User: The target is bacterial large ribosomal subunit protein uL18.

Target sequence: MSKLDTRKSRESRHRRIRAKLSGTAERPRLSVFRSLNHIYAQVIDDTAGRTLAASSTASVKEEGTASKGKVAVAEHVGAAIGKAAQEKGITQVVFDRGGYKYHGRVKALAEAARKAGLKF

Starting nanobody sequence: QVQLVESGGALVQPGGSLRLSCAASGFTGVVIGMRWYRQAPGKEREWVAGIRTPTGRTSYEDSVEGRFTISRDDARNTVYLQMNSLKPEDTAVYYCAAEELPGFVELYEYWGQGTQVTVSS

Structure prediction before any mutation:
């Protein structure tokens, strides 16, 4: 089997794993991505390939985040995504922790989103 | 201002291939998703394929999976749709759309004007 065939098979398996954590318009997927200095939250309808709401520190270069702890920043992102989702009528989501353990920044984001009214 | 410009649409025979491009410019924030839609005559616009950032994950509507491939050139802020094994049912105007997060929570959506793909003998 060629390297290309092996890579294609691996990528197909990864797609199937992601499909098990699938969101719909009625119950979208709350996706978390974490870099060294930033955290992203997206509420995604996987049946339409569309982000319904998003929050991230990545676009906010000049303000605030450098002076706050990373967990407190994650709480802000979680509260914001929860509020943004609810403003669009979204109350239930499927949580996708992106392969991260449920602690630290990821937990802070998720708990803040729950406090803002998202059920998951 | 943000502009999305699609190109590459053409008339092709069944079984042929095309590559569509969507050149994007004018973003002030983070682009978090780029997508292709299509609209056949007399039908509603439907999602075809999407690529998300920062993960780079791709997704496809069932009828095109395995035949179409979405990809992105980050350096040129351009998205491509490689369409193989084209069928008459793929005949449509293809639109590029983008999702931008210019600030903390503001989500904006932009659309191009479309490019015509016709699959006919």
């Amino acid at each position: 089997m060629s390297k290309l065939d092996t890579r294609k098979s691996r990528e197909s398996r990864h797609r199937r794993i992601r499909a098990k954590l699938s969101g719909t318009a009625e119950r979208p997927r709350l996706s978390v991505f974490r870099s060294l200095n930033h955290i992203y939250a997206q509420v995604i309808d996987d049946t339409a390939g569309r982000t319904l709401a998003a929050s991230s520190t990545a676009s906010v270069k000049e303000e605030g985040t450098a002076s706050k702890g990373k967990v407190a920043v994650a709480e802000h992102v979680g509260a914001a995504i929860g509020k943004a989702a609810q403003e669009k009528g979204i109350t239930q989501v499927v949580f996708d922790r992106g392969g991260y353990k449920y602690h630290g920044r990821v937990k802070a984001l998720a708990e803040a989103a729950r406090k803002a009214g998202l059920k998951f | 201002q943000v502009q999305l410009v699609e190109s590459g649409g053409a008339l092709v025979q069944p079984g042929g291939s095309l590559r569509l491009s969507c050149a994007a410019s004018g973003f002030t924030g983070v682009v978090i998703g780029m997508r292709w839609y299509r609209q056949a005559p007399g039908k509603e616009r439907e999602w075809v394929a999407g690529i998300r950032t920062p993960t780079g994950r791709t997704s496809y509507e069932d009828s095109v999976e395995g035949r179409f491939t979405i990809s992105r050139d980050d350096a040129r802020n351009t998205v491509y749709l490689q369409m193989n094994s084209l069928k008459p049912e793929d005949t449509a105007v293809y639109y590029c759309a983008a999702e931008e997060l210019p600030g903390f929570v503001e989500l904006y959506e932009y659309w191009g004007q479309g490019t015509q793909v016709t699959v006919s003998s």

Advisor: Every structure and binding outcome here is a computational prediction, not a measurement.

User: My colleague thinks R57S with F104Y binds more poorly than the starting design. Is that true?

Advisor: Yes, predicted binding is far poorer. Binder Arg57 has no steady contact, but Phe104 in CDR3 rests against target Val60, His76, Val77 and Ala80, while its backbone hydrogen-bonds to Ser55 and Ser56. Tyrosine's hydroxyl may suit that largely nonpolar patch poorly, though no reliable pose emerges to show it. The start remains the working design.

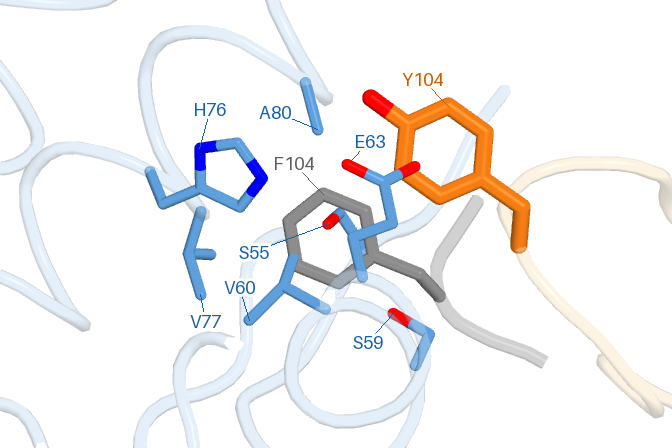
F104Y is shown with the old side chain gray, the new one orange and target residues, including Val60, His76 and Ala80, blue. Dashes in these pictures mark polar contacts in a single prediction; the discussion ignores those that don't recur across predictions.

User: Does R52D with T58I make the binder less effective?

Advisor: Yes, far less in the prediction. Binder Arg52 in CDR2 hydrogen-bonds to target Thr51 and the Gly49 backbone, while binder Thr58 has no lasting contact. The variant cannot be placed confidently, perhaps because aspartate is short, negative and unable to donate those bonds.

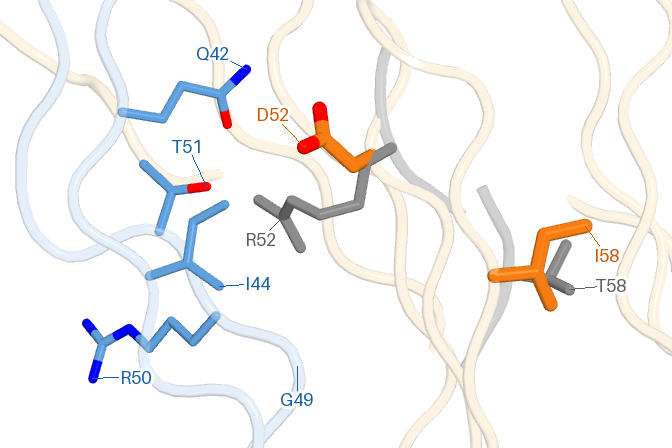
R52D and T58I are overlaid on the earlier pose near target Gln42, Gly49 and Thr51.

User: Should P102Y with L107M be avoided?

Advisor: Yes, predicted binding drops sharply, leaving no dependable pose. In CDR3, Pro102 only grazes target Ser59, whereas Leu107 lies against the target strand at Thr51, Ala53 and Ala54. Flexible methionine might loosen that fit, or bulky tyrosine might disturb the loop.

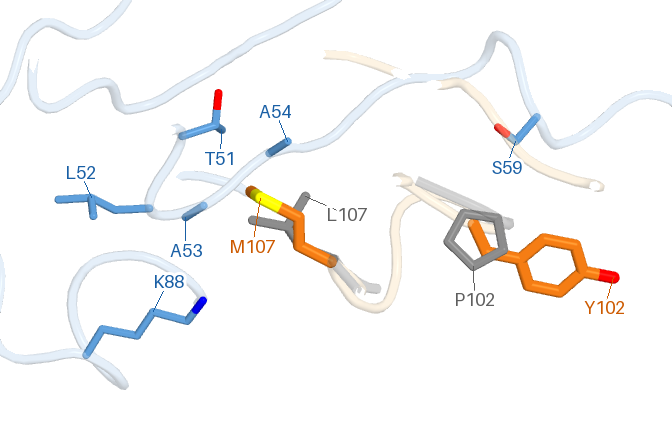
P102Y and L107M are overlaid on the earlier pose near target Thr51, Ala53 and Ser59.

User: Up, down or flat: how does I32Y with E99Y affect binding?

Advisor: Down, steeply, in the model. Binder Ile32 touches target Gln42 and Thr51, and binder Glu99 lies against target Arg50 and hydrogen-bonds to the Thr51 backbone. Aromatic rings may crowd this spot, but the new arrangement is unresolved.

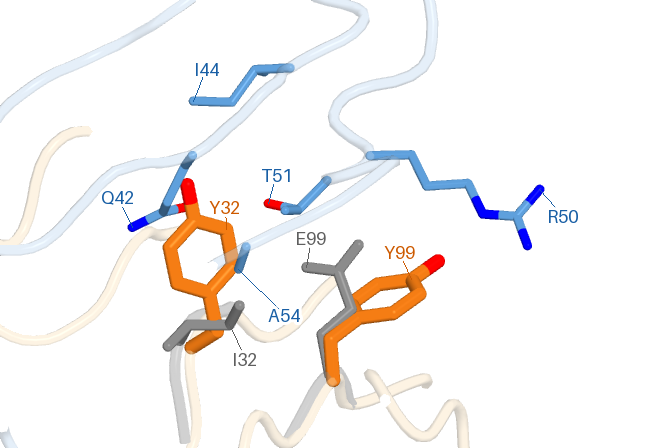
I32Y and E99Y are overlaid on the earlier pose near target Gln42, Arg50 and Thr51.

User: What is the predicted consequence of V105E with L107W?

Advisor: Decline, and a large one. Binder Val105 brushes target residues including Ala80 and Ala84, so glutamate would bring charge beside a nonpolar helix surface. Tryptophan may also be too large for binder Leu107's place on the strand. With no trustworthy pose, both explanations are tentative.

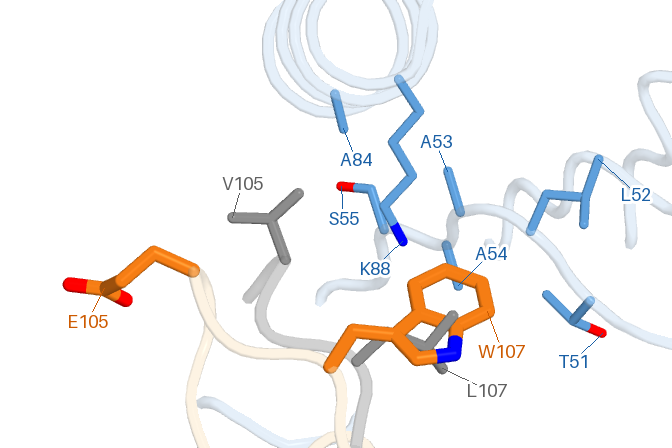
V105E and L107W are overlaid on the earlier pose near target Thr51, Ala54 and Ala84.

User: My colleague expects R52D with F104V to bind more poorly than the working design. Do you agree?

Advisor: Yes, it is predicted to be far weaker, with no settled placement. Aspartate again removes binder Arg52's donor groups, and valine may be too short to reach the target helix as binder Phe104 does.

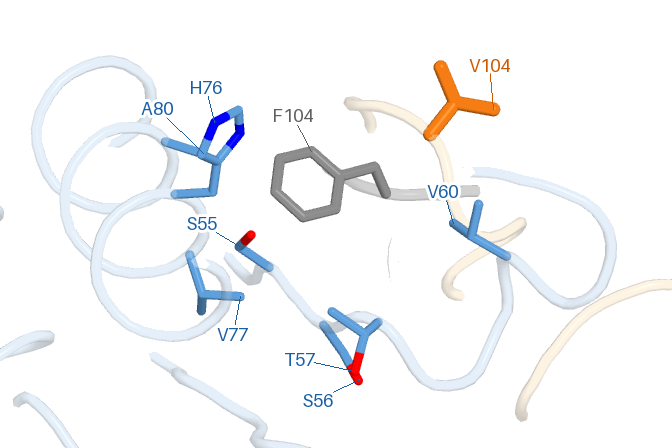
F104V is overlaid on the earlier pose near target Val60, His76 and Ala80.

User: Does L101W with F104M render the binder less effective?

Advisor: Yes, much less, according to the prediction. Binder Leu101 lies along target Ala54, Ser55 and Ser56, its backbone hydrogen-bonding to Ser59. Tryptophan may overfill that space while methionine loosens the neighbouring helix contact, but the modelled complex is too uncertain to tell.

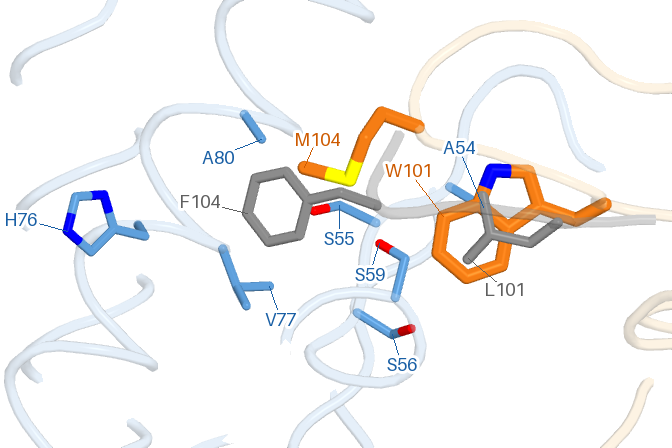
L101W and F104M appear with target Ala54, Ser56, His76 and Ala80.

User: Should T53S with F104Y be avoided?

Advisor: Yes, predicted binding drops. Binder Ser53 keeps threonine's backbone hydrogen bond to target Gln42. Binder Tyr104 still meets target Val60, His76 and Ala80 and gains a hydrogen bond to the His76 backbone, but loses its backbone bonds to Ser55 and Ser56. Binder Leu101 also loses its bond to target Ser59, though binder Arg35 gains one to target Gly49. Accommodating the hydroxyl may pull CDR3 out of position.

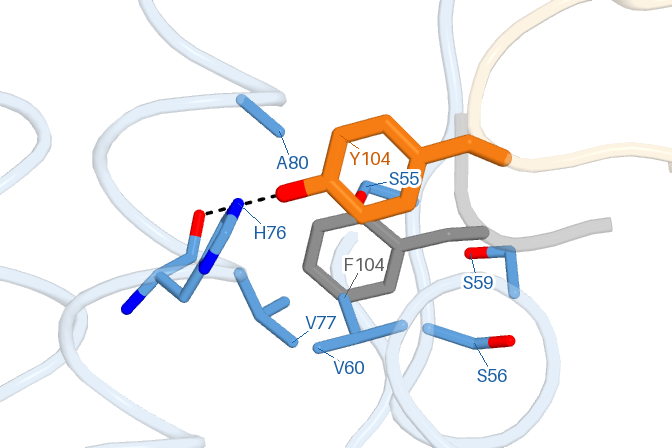
F104Y appears with target Ser55, Ser56, Val60 and His76.

User: Up, down or flat for I32R with P54L?

Advisor: Far down, as predicted, and without a credible pose. Binder Pro54 sits against target Phe33 and Tyr40, and leucine keeps that position nonpolar. Arginine replaces compact binder Ile32 with a long, charged chain beside target Thr51. That seems the likelier difficulty, though the pair does not isolate it.

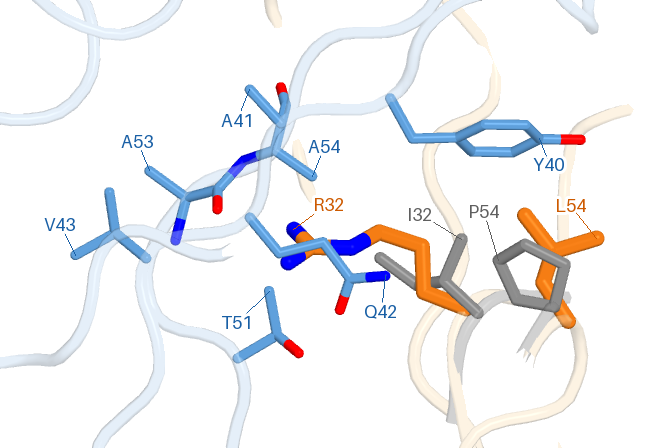
I32R and P54L are overlaid on the earlier pose near target Tyr40, Gln42 and Thr51.

User: What verdict describes binding after G29D with L101R?

Advisor: Decline, predicted to be severe. Binder Gly29 only skims target Ser59, but aspartate could restrict CDR1's shape. Arginine would put charge where binder Leu101 fits against target Ala54 and Ser55. The new contacts cannot be read reliably.

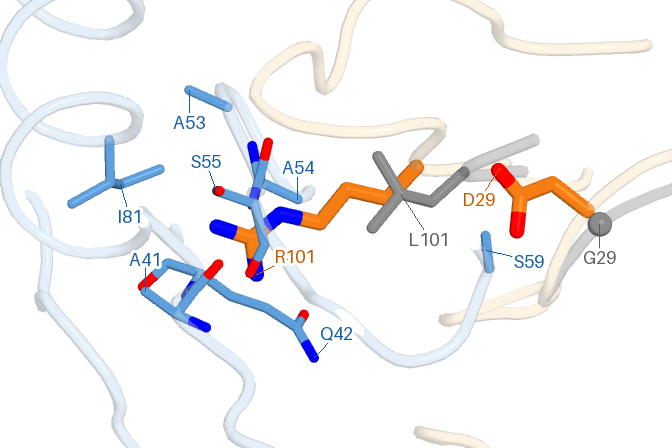
G29D and L101R are overlaid on the earlier pose near target Ala54, Ser55 and Ser59.

User: Is my colleague correct that R52D with P102V binds more poorly?

Advisor: Yes, predicted binding is far poorer, with no clear pose. Binder Pro102 has little contact to lose, unlike Arg52. Every design carrying Asp52 so far fares badly, which casts suspicion on it, although it never appears alone.

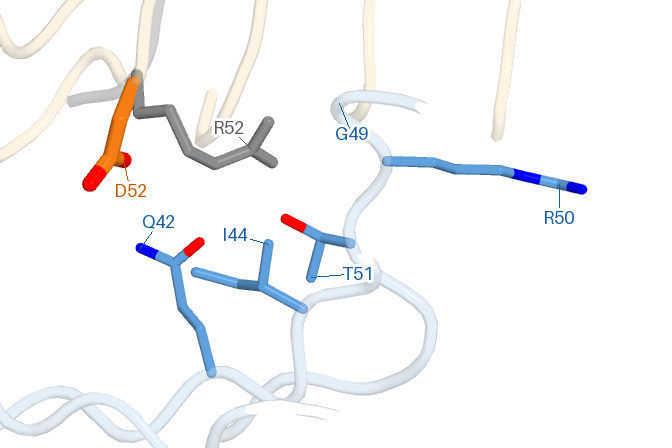
R52D is overlaid on the earlier pose near target Gln42, Gly49 and Thr51.

User: Does P102V with V105T make the binder less effective?

Advisor: No, it is predicted to be far more effective, and becomes the working design. Binder Val102, like proline, only grazes target Ser59, while binder Thr105 settles against target Ala80. The hydrogen bond to target Ser59 passes from the backbone of binder Leu101 to that of Gly103, and binder Arg52 gains one to target Gln42. Some packing by binder Ile32 and Phe104 is lost. Removing proline's constraint or adding threonine's polarity may let CDR3 seat better, but neither change can be credited alone.

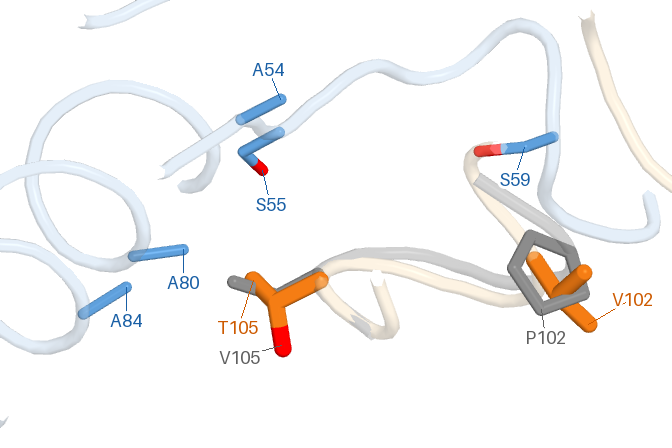
P102V and V105T appear with target Ser55, Ser59 and Ala80.

User: Should R52K with L107Y be avoided?

Advisor: Yes, predicted binding falls below the new working design's. Binder Lys52 keeps arginine's contacts with target Ile44 and Thr51, but trades the Gln42 hydrogen bond for one to the Gly49 backbone. Binder Tyr107 still touches target Thr51 and adds a bond to its backbone, and binder Glu109 gains a salt bridge to target Arg50. These contacts do not readily explain the drop.

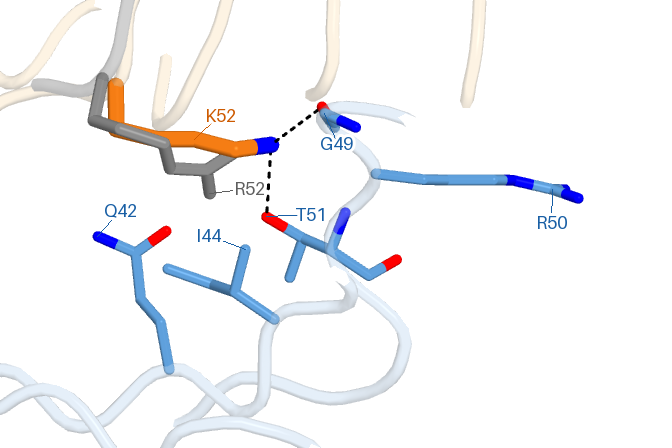
R52K appears with target Gln42, Ile44, Gly49 and Thr51.

User: Up, down or flat for R52N with E99Q?

Advisor: Roughly flat in the prediction, so the working design stays. Binder Asn52 keeps the hydrogen bond to target Gln42 but no longer reaches Ile44 or Thr51. Binder Gln99 holds the target Thr51 backbone but loses the bond to its side chain. A salt bridge gained between binder Glu109 and target Arg50 may offset these and other losses. Apparently the original charges are dispensable, at least when removed together.

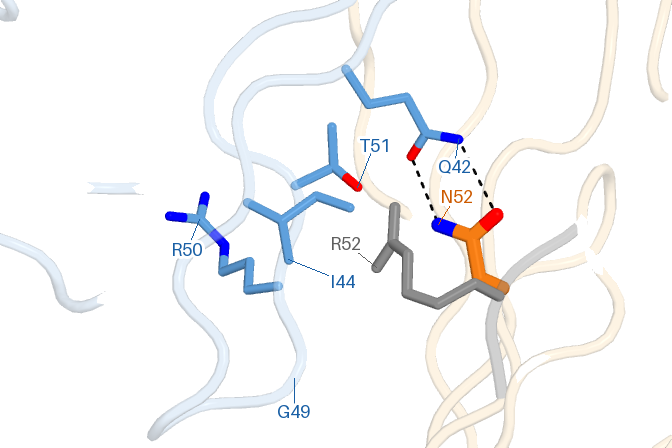
R52N appears with target Gln42, Ile44 and Thr51.

User: What follows from V102A with T105R?

Advisor: Decline, a large one by prediction. Binder Ala102 loses the light touch on target Ser59. Binder Arg105 gives up threonine's packing against target Ala80 and forms a salt bridge with Glu87, but also approaches positive Lys83. Binder Val30 and Leu101 lose packing too. Repulsion and a looser fit plausibly outweigh the salt bridge, and neither change is kept.

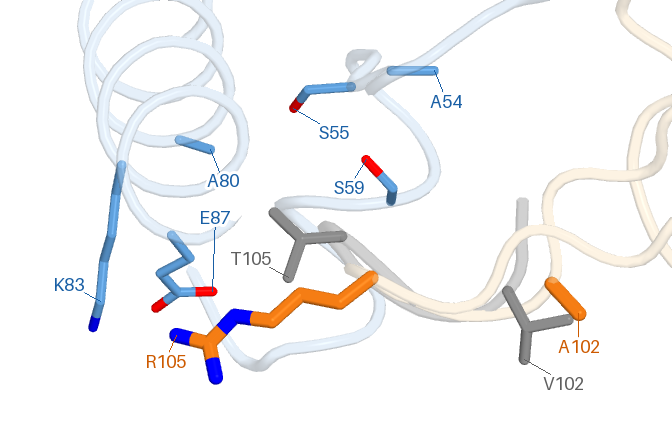
V102A and T105R appear with target Ser59, Ala80, Lys83 and Glu87.

User: My colleague thinks P54L with F104L binds more poorly than the working design. What is your opinion?

Advisor: No, it is predicted to bind more strongly, and both changes are kept. Binder Leu54 lies against target Phe33 and Tyr40, as proline does. Binder Leu104 retains target His76 and Ser55, exchanges Val60 for Ala80, and adds a backbone hydrogen bond with Ser56. Binder Val30 moves from target Ala58 and Ser59 to Tyr40, binder Thr105 reaches target Ser55, and binder Thr53 loses its bond to target Gln42. Leucine may fit either nonpolar patch better, but the effects cannot be separated.

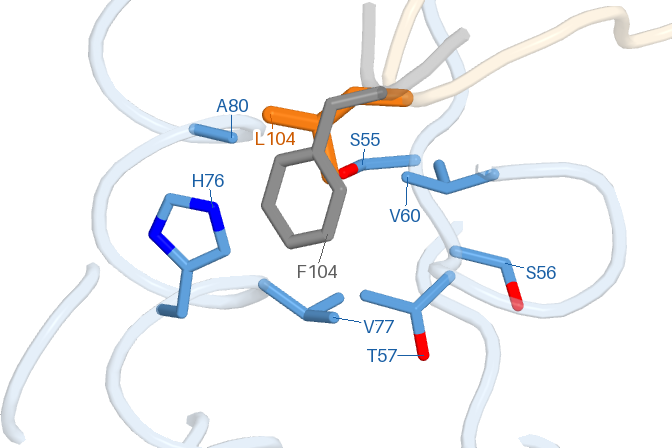
F104L appears with target Ser55, Ser56, His76 and Ala80.

User: Which design ranks best overall?

Advisor: The one carrying P54L, P102V, F104L and V105T, which has a confidently modelled interface and far better predicted binding than the start.

Its sequence: QVQLVESGGALVQPGGSLRLSCAASGFTGVVIGMRWYRQAPGKEREWVAGIRTLTGRTSYEDSVEGRFTISRDDARNTVYLQMNSLKPEDTAVYYCAAEELVGLTELYEYWGQGTQVTVSS

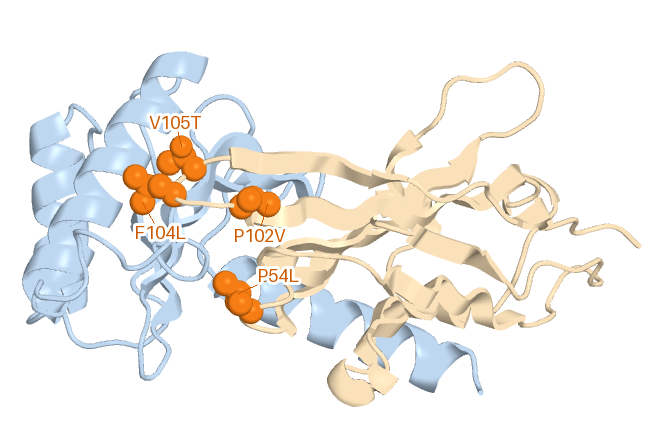
The final complex shows the target in pale blue and the binder in pale orange, with changed side chains as orange spheres.

User: What does this target want from a binder?

Advisor: The predictions favor a CDR3 that lies close along the target. Binder Leu101 covers target Ala54 to Ser56, the backbone of binder Gly103 and Leu104 hydrogen-bonds to target serines, and binder Leu104 and the small Thr105 meet the helix around target Ala80. Valine at binder position 102 accompanies that fit with little contact of its own.

They also favor nonpolar binder residues on the target's strands: Val30 and Leu54 at its aromatic patch, and Ile32 and Leu107 at its Thr51. Binder positions 52 and 99 suit side chains that hydrogen-bond to target Gln42 and Thr51, either arginine with glutamate or asparagine with glutamine. Framework Arg35 and Trp47 cover target Thr47 to Arg50.

Because all changes come in pairs, the cautions are inferences. The predictions argue against binder aspartate at 52, tyrosine at 104, charge at 105, large rings at 99 or 107, and bulky or charged replacements at 32 and 101.